# Nanobody design against a DUF4826 domain-containing protein

The starting design is a 123-residue nanobody (VHH) that sits across helices, strands and loops of its target, a DUF4826 domain-containing protein. All structures and binding effects described here are predicted by computation, and none is measured.

Target sequence: MTQEQTQPEQSKELTPEEHAQAQQQSAIWQRECFQSAQKHLAEKGILPKTLIEKESRFIAPLCALWKFKAQTGKNYWVITGRLPTDHAQDTAAENPRDALRYFSLQWQLKADQIMQSGNLDKTQVDFANLLVNRAHGLYEMYERDHLWVNEAS

Starting design: EVQLVESGGGLVKPGGSLRLSCAASGRTSGIISMAWFRQAPGKEREFVSAIQNLGFTNYADSVKGRFTISRDNAKNSLYLQMNSLRAEDTAVYYCAALVVREDDDRWHLREYWGQGTLVTVSS

The two are predicted to dock like this:
């Protein structure tokens, strides 16, 4: 029995097993974000019916932006990922790029409101700081044409 | 700091194939997306294809079905397989990387570009 497992080939090409693992990790991430988006809407009394895939956008592993049509016929943006889950009606933005800008601005306003309240505890301060930090990240994503160049066509 | 070096450009006949490579070096942790752009003479730089950290890919409509992007994370290398090449694919092809840095609990995105490699499709 060999006592050592040989490292992958010197070419370092991915094996079929490594490709399958990467695809599985991608699918798991997408499903977890999707489930978080649906759960969030349900907790807000919004029952999602249809995913609008053409207007949904993933920037893995940072965030996934979803657009849903609810059973009421209204459309909603939902943002999920390494950040707080949040939603807005479709009137907040015309496309996923502008939706990131919208959430960035909203989170900065929410953090300011939290910090101005009279009943701050550590949890609220930590949440306000998270909102500010992620809002800056969303705005940086919004600014990168690299991520969005194919959106207009 | 990330350095990107493209290779594999050259002269090819219409209908032919070419494989571009891009080697990434330096502080490559945190790369979330790598992409190919191209710029033909007298035109603006245009998007060709991108591959994200978890393997999500997208393509410009003009290259779908003909070009395939791939990435070898062990080598920090990006590839573009170009098949069924056409004269309008003639351009300087650029490799780009988008890197997230977390500093003071904030994400900072940095964009790095290579110097480009020329692809000429001509009879």
């Amino acid at each position: 029995m060999t006592q050592e497992q040989t490292q992958p080939e010197q070419s370092k090409e991915l094996t079929p097993e490594e490709h399958a693992q990467a695809q599985q990790q991608s699918a798991i991430w997408q499903r977890e974000c999707f489930q978080s988006a649906q759960k969030h809407l349900a907790e807000k009394g919004i029952l999602p019916k249809t995913l609008i895939e053409k207007e949904s956008r993933f920037i893995a592993p940072l965030c996934a932006l979803w657009k849903f049509k609810a059973q009421t016929g209204k459309n909603y943006w939902v943002i999920t990922g390494r950040l707080p889950t949040d939603h807005a009606q479709d009137t907040a933005a015309e496309n996923p790029r502008d939706a990131l800008r919208y959430f960035s601005l909203q989170w900065q306003l929410k953090a300011d409101q939290i910090m101005q309240s009279g009943n701050l505890d550590k949890t609220q301060v930590d949440f306000a700081n998270l909102l500010v930090n992620r809002a800056h990240g969303l705005y940086e994503m919004y600014e990168r044409d690299h991520l969005w160049v194919n959106e207009a066509s | 700091e990330v350095q990107l070096v493209e290779s594999g450009g050259g002269l090819v006949k219409p209908g032919g194939s070419l494989r571009l490579s891009c080697a990434a070096s330096g502080r490559t942790s945190g790369i979330i997306s790598m992409a190919w752009f191209r710029q033909a003479p007298g035109k603006e730089r245009e998007f060709v294809s991108a591959i994200q950290n978890l393997g999500f890919t997208n393509y410009a409509d003009s290259v779908k079905g003909r070009f395939t992007i791939s990435r070898d994370n062990a080598k920090n290398s990006l590839y573009l397989q170009m098949n069924s090449l056409r004269a309008e694919d003639t351009a300087v092809y650029y490799c780009a990387a988008l890197v997230v840095r977390e500093d003071d609990d904030r994400w900072h995105l940095r964009e790095y570009w290579g110097q480009g490699t020329l692809v000429t499709v001509s009879s």

Numbering runs sequentially along each chain and follows no antibody scheme. In the binder's CDR3, W107 lies among target L62, R82, L83, R134, G137 and M141, while L109 rests against target E140, M141 and R144. CDR2 meets target F58 and A60 and the helix carrying W29. The binder's framework touches target H146, V149 and N150. Each trial changes the incumbent, the best design so far.

## Trial 1: W107R

The W107R variant is predicted to bind far more weakly than the incumbent. The tryptophan fills a site lined by target L62, L83 and M141 and flanked by R82 and R134. With arginine, the binder cannot be placed reliably. A likely reason is that a broad nonpolar ring gives way to a positive charge between target arginines. W107 stays.

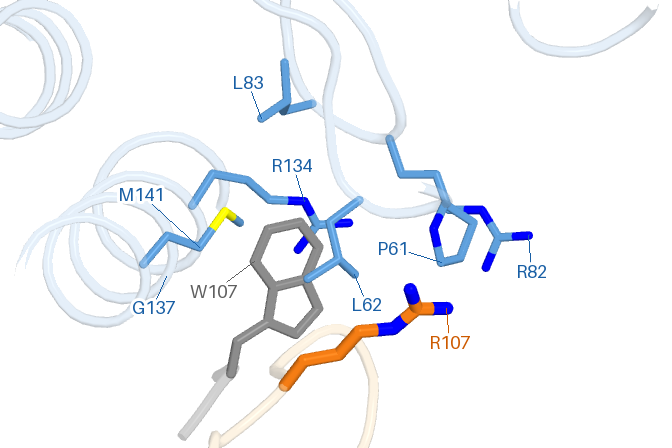
W107R, with the old side chain in gray, the new one in orange, and target residues including L62, R82, L83 and R134 in blue. These views use one predicted model apiece and draw its polar contacts as dashes; the discussion ignores those that don't recur across predictions.

## Trial 2: Q52E, R106K, H108R

With Q52E, R106K and H108R included, the binder is expected to underperform the incumbent. Binder position 52 trades hydrogen bonds to the backbone of target F58 and A60 for a salt bridge with target R57. K106 still touches target N133 and H136 but lacks the arginine's hydrogen bonds to them. Position 108 only grazes target E140 either way. The loss cannot be assigned to one change, and the set is dropped.

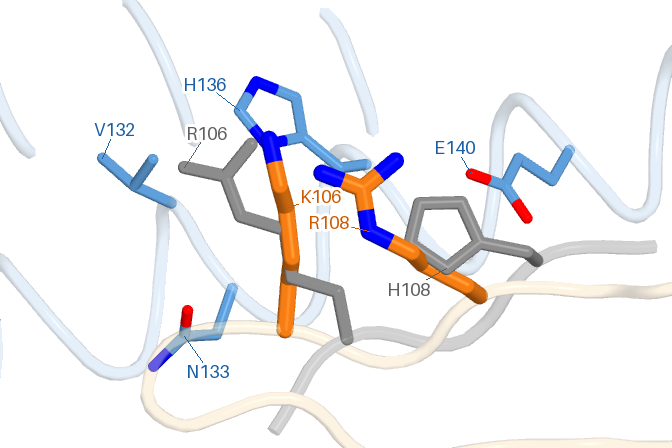
R106K and H108R with target V132, N133, H136 and E140.

## Trial 3: S33A, F56H, R106K

Evaluated with S33A, F56H and R106K, the binder has weaker predicted binding than the incumbent. Binder F56 lies against target W29, Q30, F58 and A60, whereas histidine, in a shifted pose, meets target R57 and hydrogen-bonds to E151. K106 retains only a contact with target N133, and position 33 remains marginal. Lost aromatic packing and lost hydrogen bonds may both contribute. The incumbent stands.

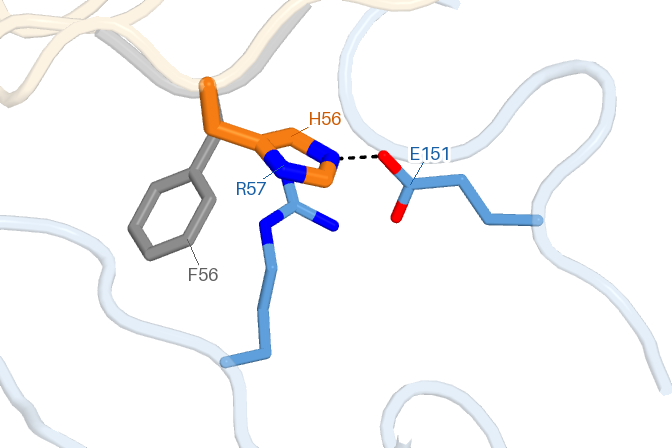
F56H with target R57 and E151, the old binder laid onto the new pose.

## Trial 4: Q52E

Q52E on its own is flagged for a predicted affinity gain. The glutamine's hydrogen bonds to the backbone of target F58 and A60 give way to a salt bridge with target R57, and in this setting the charge pair appears to be worth more. That points to the other changes as the source of the loss in trial 2. Q52E is carried forward.

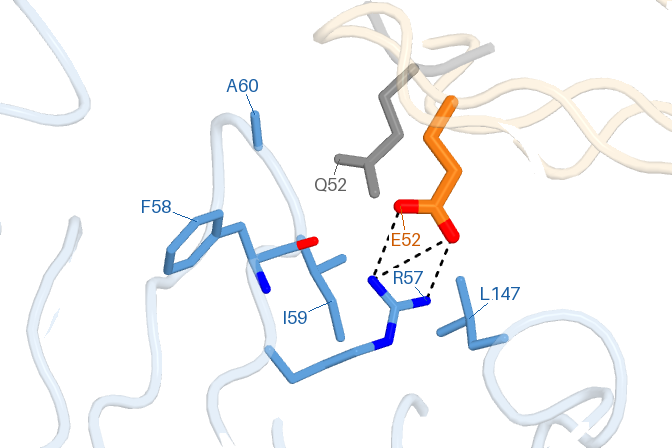
Q52E with target R57, F58, I59, A60 and L147.

## Trial 5: E52I

Set against the incumbent, the E52I variant is modelled as binding far more weakly. Isoleucine gives up the salt bridge with target R57 and leans on target L147. The pose shifts: binder I32 and N58 gain contacts, but L54 leaves target S26 and R106 stops packing against target H136. In this background, the new contacts apparently do not repay those losses. E52 stays.

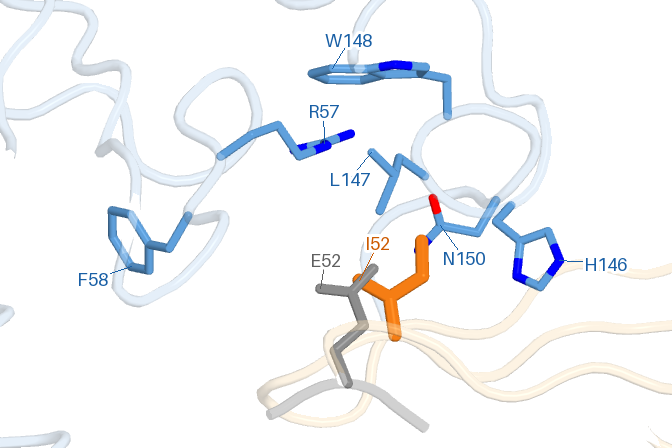
E52I with target residues including R57, F58, H146 and L147.

## Trial 6: R106K

With R106K as its only change, the binder is predicted to underperform the incumbent. Arginine lies along target N133 and H136 and hydrogen-bonds to both, while lysine merely touches N133. The flat guanidinium group, with its longer reach and several donors, probably spans this polar patch better than an amine can. The change is dropped.

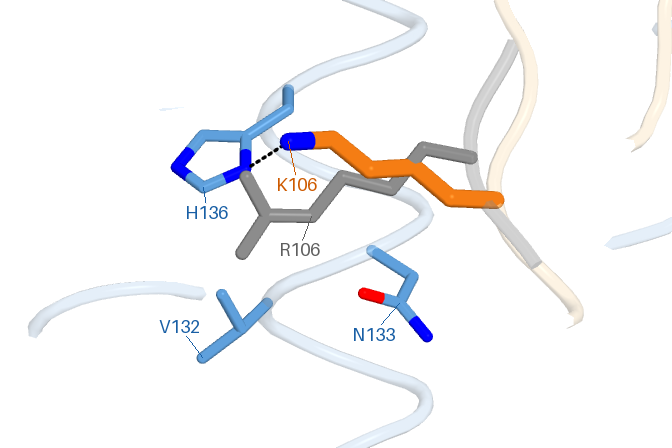
R106K with target V132, N133 and H136.

## Trial 7: F56R, R106K, L109F

Evaluated together, F56R, R106K and L109F give stronger computed binding than the incumbent. The pose shifts. F109 loses the leucine's backbone hydrogen bonds to target E140 and R144 but reaches target L62 and G137, plausibly extending the nonpolar patch around binder W107. Position 56 leaves target F58 and hydrogen-bonds to the backbone of target L147, despite sitting near the like charge of target R57. Binder E111 gains a salt bridge with target R144.

Since R106K alone is unfavorable, the gain probably comes from one or both of the other changes. All three are carried forward.

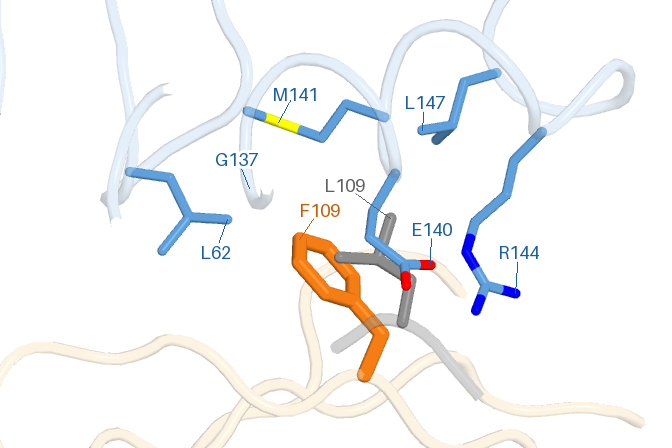
L109F with target L62, G137, E140, M141, R144 and L147.

## Trial 8: R101N

R101N is flagged as a probable no-op for predicted affinity. Neither residue holds a lasting contact with the target, which fits a position that contributes little despite lying in CDR3. Elsewhere, binder Y59 picks up target E151 and binder W107 loses touch with target M141. The incumbent keeps R101.

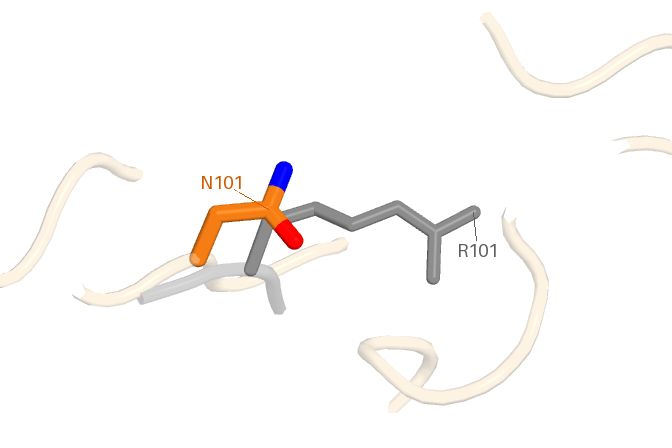
R101N, with no target residue close enough to be drawn.

## Trial 9: G30S, E52I, E111D

The variant with G30S, E52I and E111D is predicted to bind more tightly than the incumbent. Position 30 stays off the interface, and D111 preserves the salt bridge with target R144. I52 again exchanges target R57 for L147. Around it, binder A50 meets target H146, N53 settles against target A60, and N58 hydrogen-bonds to the backbone of target L147.

E52I alone causes a large predicted loss in trial 5, so its effect seems to depend on context, either the changes from trial 7 or its companions here. All three changes are carried forward.

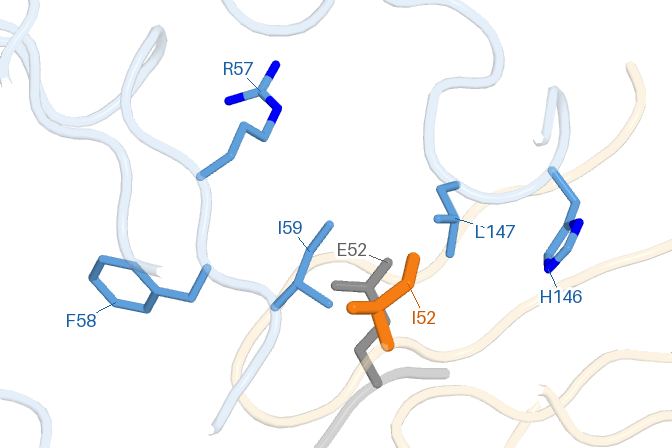
E52I with target R57, F58, I59, H146 and L147.

## Trial 10: N53F, G55V, R56D

As long as N53F, G55V and R56D are all included, the binder is expected to fall far short of the incumbent. F53 reaches target S26 but loses the hydrogen bond to the backbone of target A60. In the incumbent, R56 forms a salt bridge with target E151, whereas aspartate cannot and only brushes target F58. V55 scarcely reaches target Q23. The lost polar contacts are plausible causes, and the set is dropped.

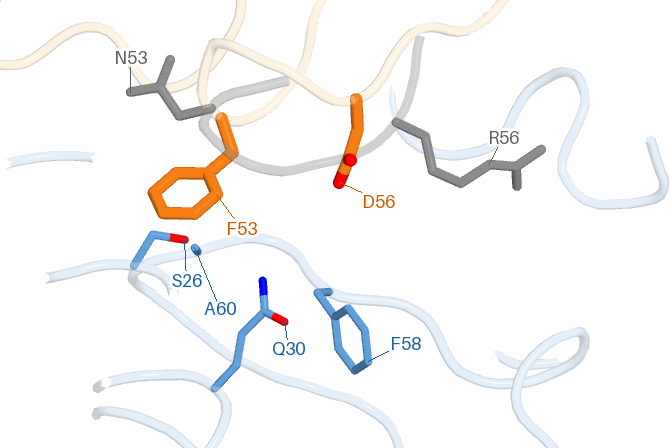
R56D and N53F with target S26, Q30, F58 and A60, the old binder laid onto the new pose.

## Trial 11: S33N, G55V, K106E

Evaluated with S33N, G55V and K106E, the binder has far weaker modelled binding than the incumbent. N33 makes firmer contact with target L147, V55 stays clear of the target, and E106 touches target N133 as lysine does. Binder L54 loses target A60. These modest differences do not explain so large a loss. The incumbent stands.

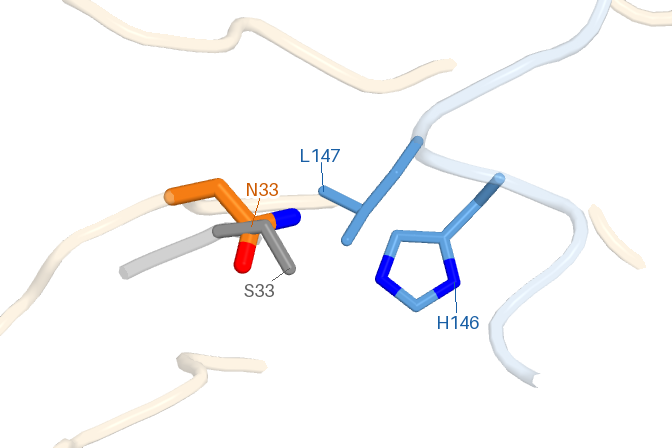
S33N with target H146 and L147.

## Trial 12: G55R, E102R, D105E

G55R, E102R and D105E together are flagged for a large predicted affinity loss. Binder E102 forms salt bridges with target R82 and R134, and D105 has a backbone hydrogen bond to R134. None of the new residues holds a stable contact, the pose shifts, and binder R56 loses its pairing with target E151. Reversing a charge that faces target arginines is the likeliest cause, though it is not isolated. The set is dropped.

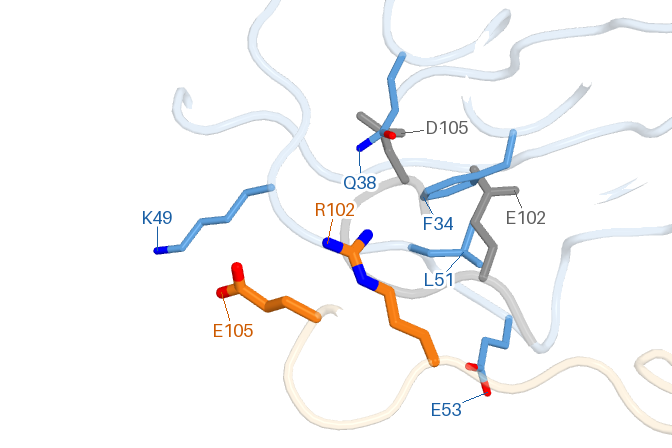
E102R and D105E with target F34, Q38, K49, L51 and E53, the old binder laid onto the new pose.

## Trial 13: N53L

Compared with the incumbent, the N53L variant is predicted to bind more weakly. Asparagine both touches target A60 and hydrogen-bonds to its backbone. Leucine is similar in size and keeps the contact, but its side chain cannot form that bond, which suggests that the polar group matters here. N53 stays.

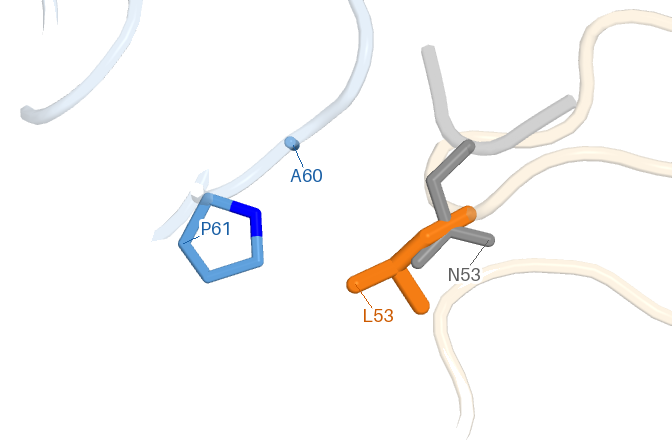
N53L with target A60 and P61.

## Trial 14: N53W

With N53W included, the binder is expected to underperform the incumbent by a wide margin. Tryptophan touches target S26 as well as A60, but it too loses the hydrogen bond to the backbone. Its bulk may explain why it fares worse than leucine. The change is dropped.

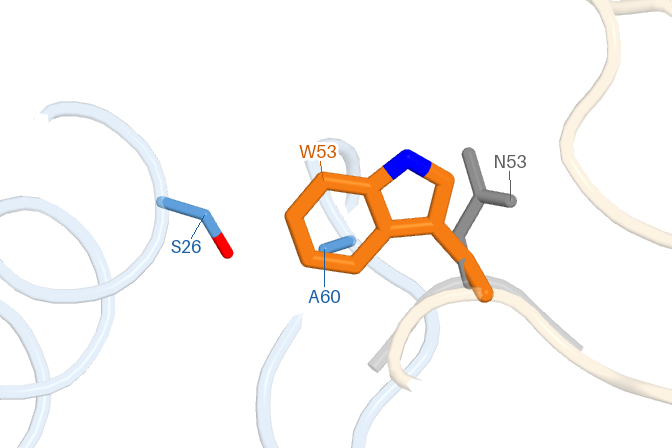
N53W with target S26 and A60.

## Trial 15: N53S

Evaluated with N53S, the binder is computed to bind about as strongly as the incumbent. Serine preserves both the contact with target A60 and the hydrogen bond to its backbone. Taken with leucine, tryptophan and the phenylalanine of trial 10, this suggests that the position needs a small hydrogen-bonding side chain. The incumbent keeps N53.

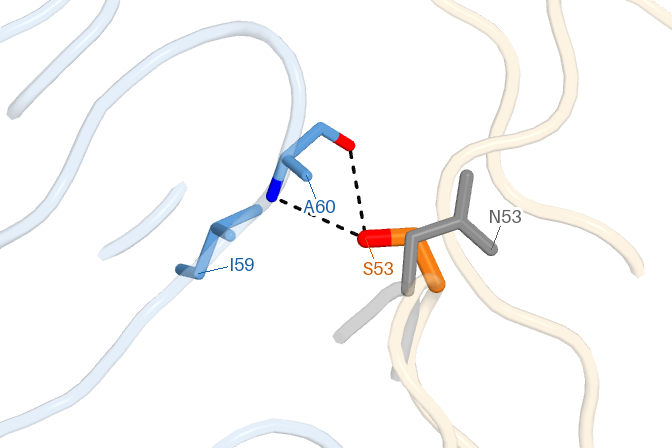
N53S with target I59 and A60.

## Trial 16: I52Q, R56H, F109L

The combination of I52Q, R56H and F109L is flagged for a large loss of predicted affinity. Q52 stays against target L147 and adds a hydrogen bond to its backbone. H56 replaces the salt bridge to target E151 with a hydrogen bond. L109 regains backbone hydrogen bonds to target E140 and R144 but no longer reaches target L62 and G137. The added hydrogen bonds apparently do not make up for the lost charge pair and ring packing. The incumbent stands.

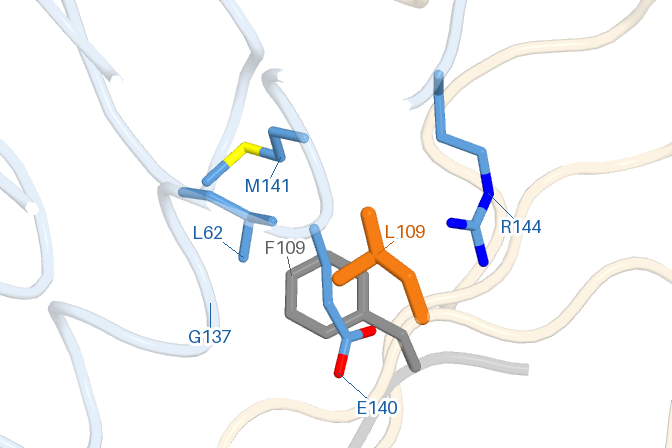
F109L with target L62, G137, E140, M141 and R144.

## Trial 17: I52E, D105N, F109L

The variant with I52E, D105N and F109L is predicted to bind far more weakly than the incumbent. E52 recovers the salt bridge with target R57, but binder A50 and N58 lose contacts with target H146, and N53 no longer nestles against target A60. N105 keeps the backbone hydrogen bond to target R134. L109 again falls short of target L62 and G137. F109L is shared with trial 16 and so is a suspect, but both trials also remove I52. The set is dropped.

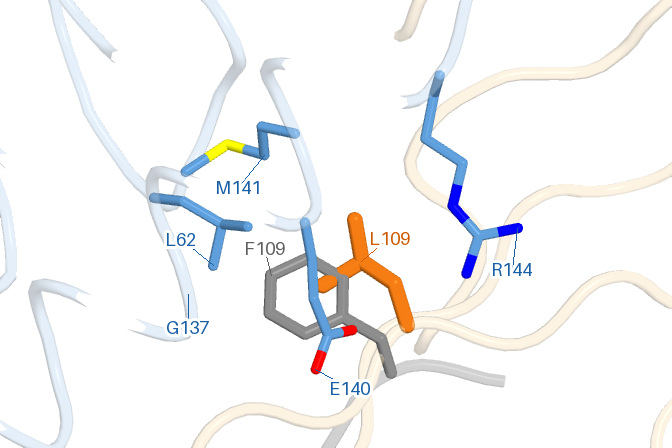
F109L shown with target L62, G137, E140, M141 and R144.

## Trial 18: R56T, W107I, D111Q

With R56T, W107I and D111Q included, the binder is expected to trail far behind the incumbent. The changes remove the charges that pair with target E151 and R144, along with the ring lying among target L62, L83 and R134. No reliable placement emerges, so there are no new contacts to compare. Trial 1 suggests that losing W107 could be enough, although the replacement differs. The incumbent stands.

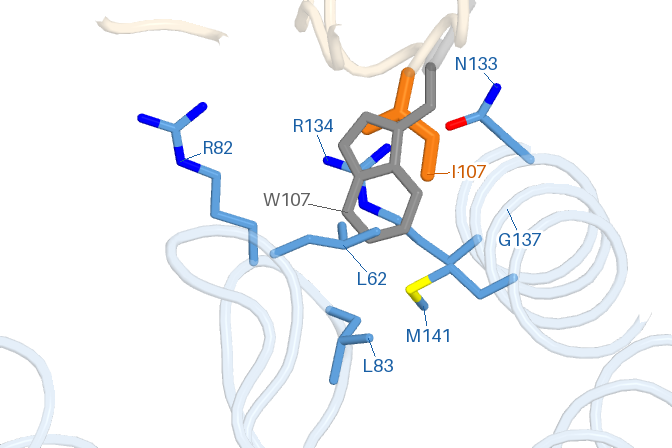
W107I with target residues including L62, R82, L83, R134 and M141.

## The final design

The best design is the one from trial 9. It differs from the start by G30S, Q52I, F56R, R106K, L109F and E111D. Its predicted binding is far better than that of the starting design, and its interface is modelled with confidence.

Final sequence: EVQLVESGGGLVKPGGSLRLSCAASGRTSSIISMAWFRQAPGKEREFVSAIINLGRTNYADSVKGRFTISRDNAKNSLYLQMNSLRAEDTAVYYCAALVVREDDDKWHFRDYWGQGTLVTVSS

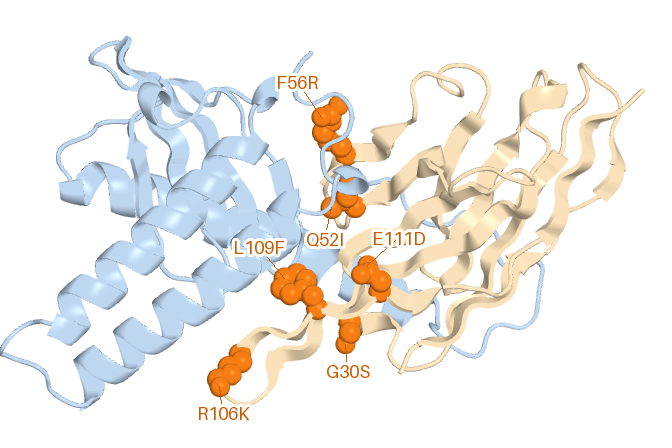
The whole final complex, with the target in pale blue, the binder in pale orange, and side chains that differ from the start as orange spheres.

## What this target wants from a binder

The predictions favor an aromatic core in CDR3. Binder W107 occupies the site around target L62, L83 and G137, and neither variant lacking it docks reliably. F109 extends that core over target E140 and M141, though its support comes only from combined changes.

Around the core, the predictions favor complementary charges, again on the evidence of combined changes: an acid at binder 102 for target R82 and R134, an acid at binder 111 for target R144, and arginine at binder 56 for target E151. At binder 106, arginine beats lysine in the only isolated comparison, even though the final design carries lysine.

In CDR2, the predictions favor asparagine or serine at binder 53, hydrogen-bonded to the backbone of target A60. Binder 52 depends on context: glutamate facing target R57 suits the starting design, while isoleucine against target L147 belongs to the best combination.

The predictions argue against replacing W107, putting nonpolar or bulky side chains at binder 53, and reversing the charge at binder 56 or 102. They also caution against assuming that a change keeps its effect once its neighbors or the pose have changed.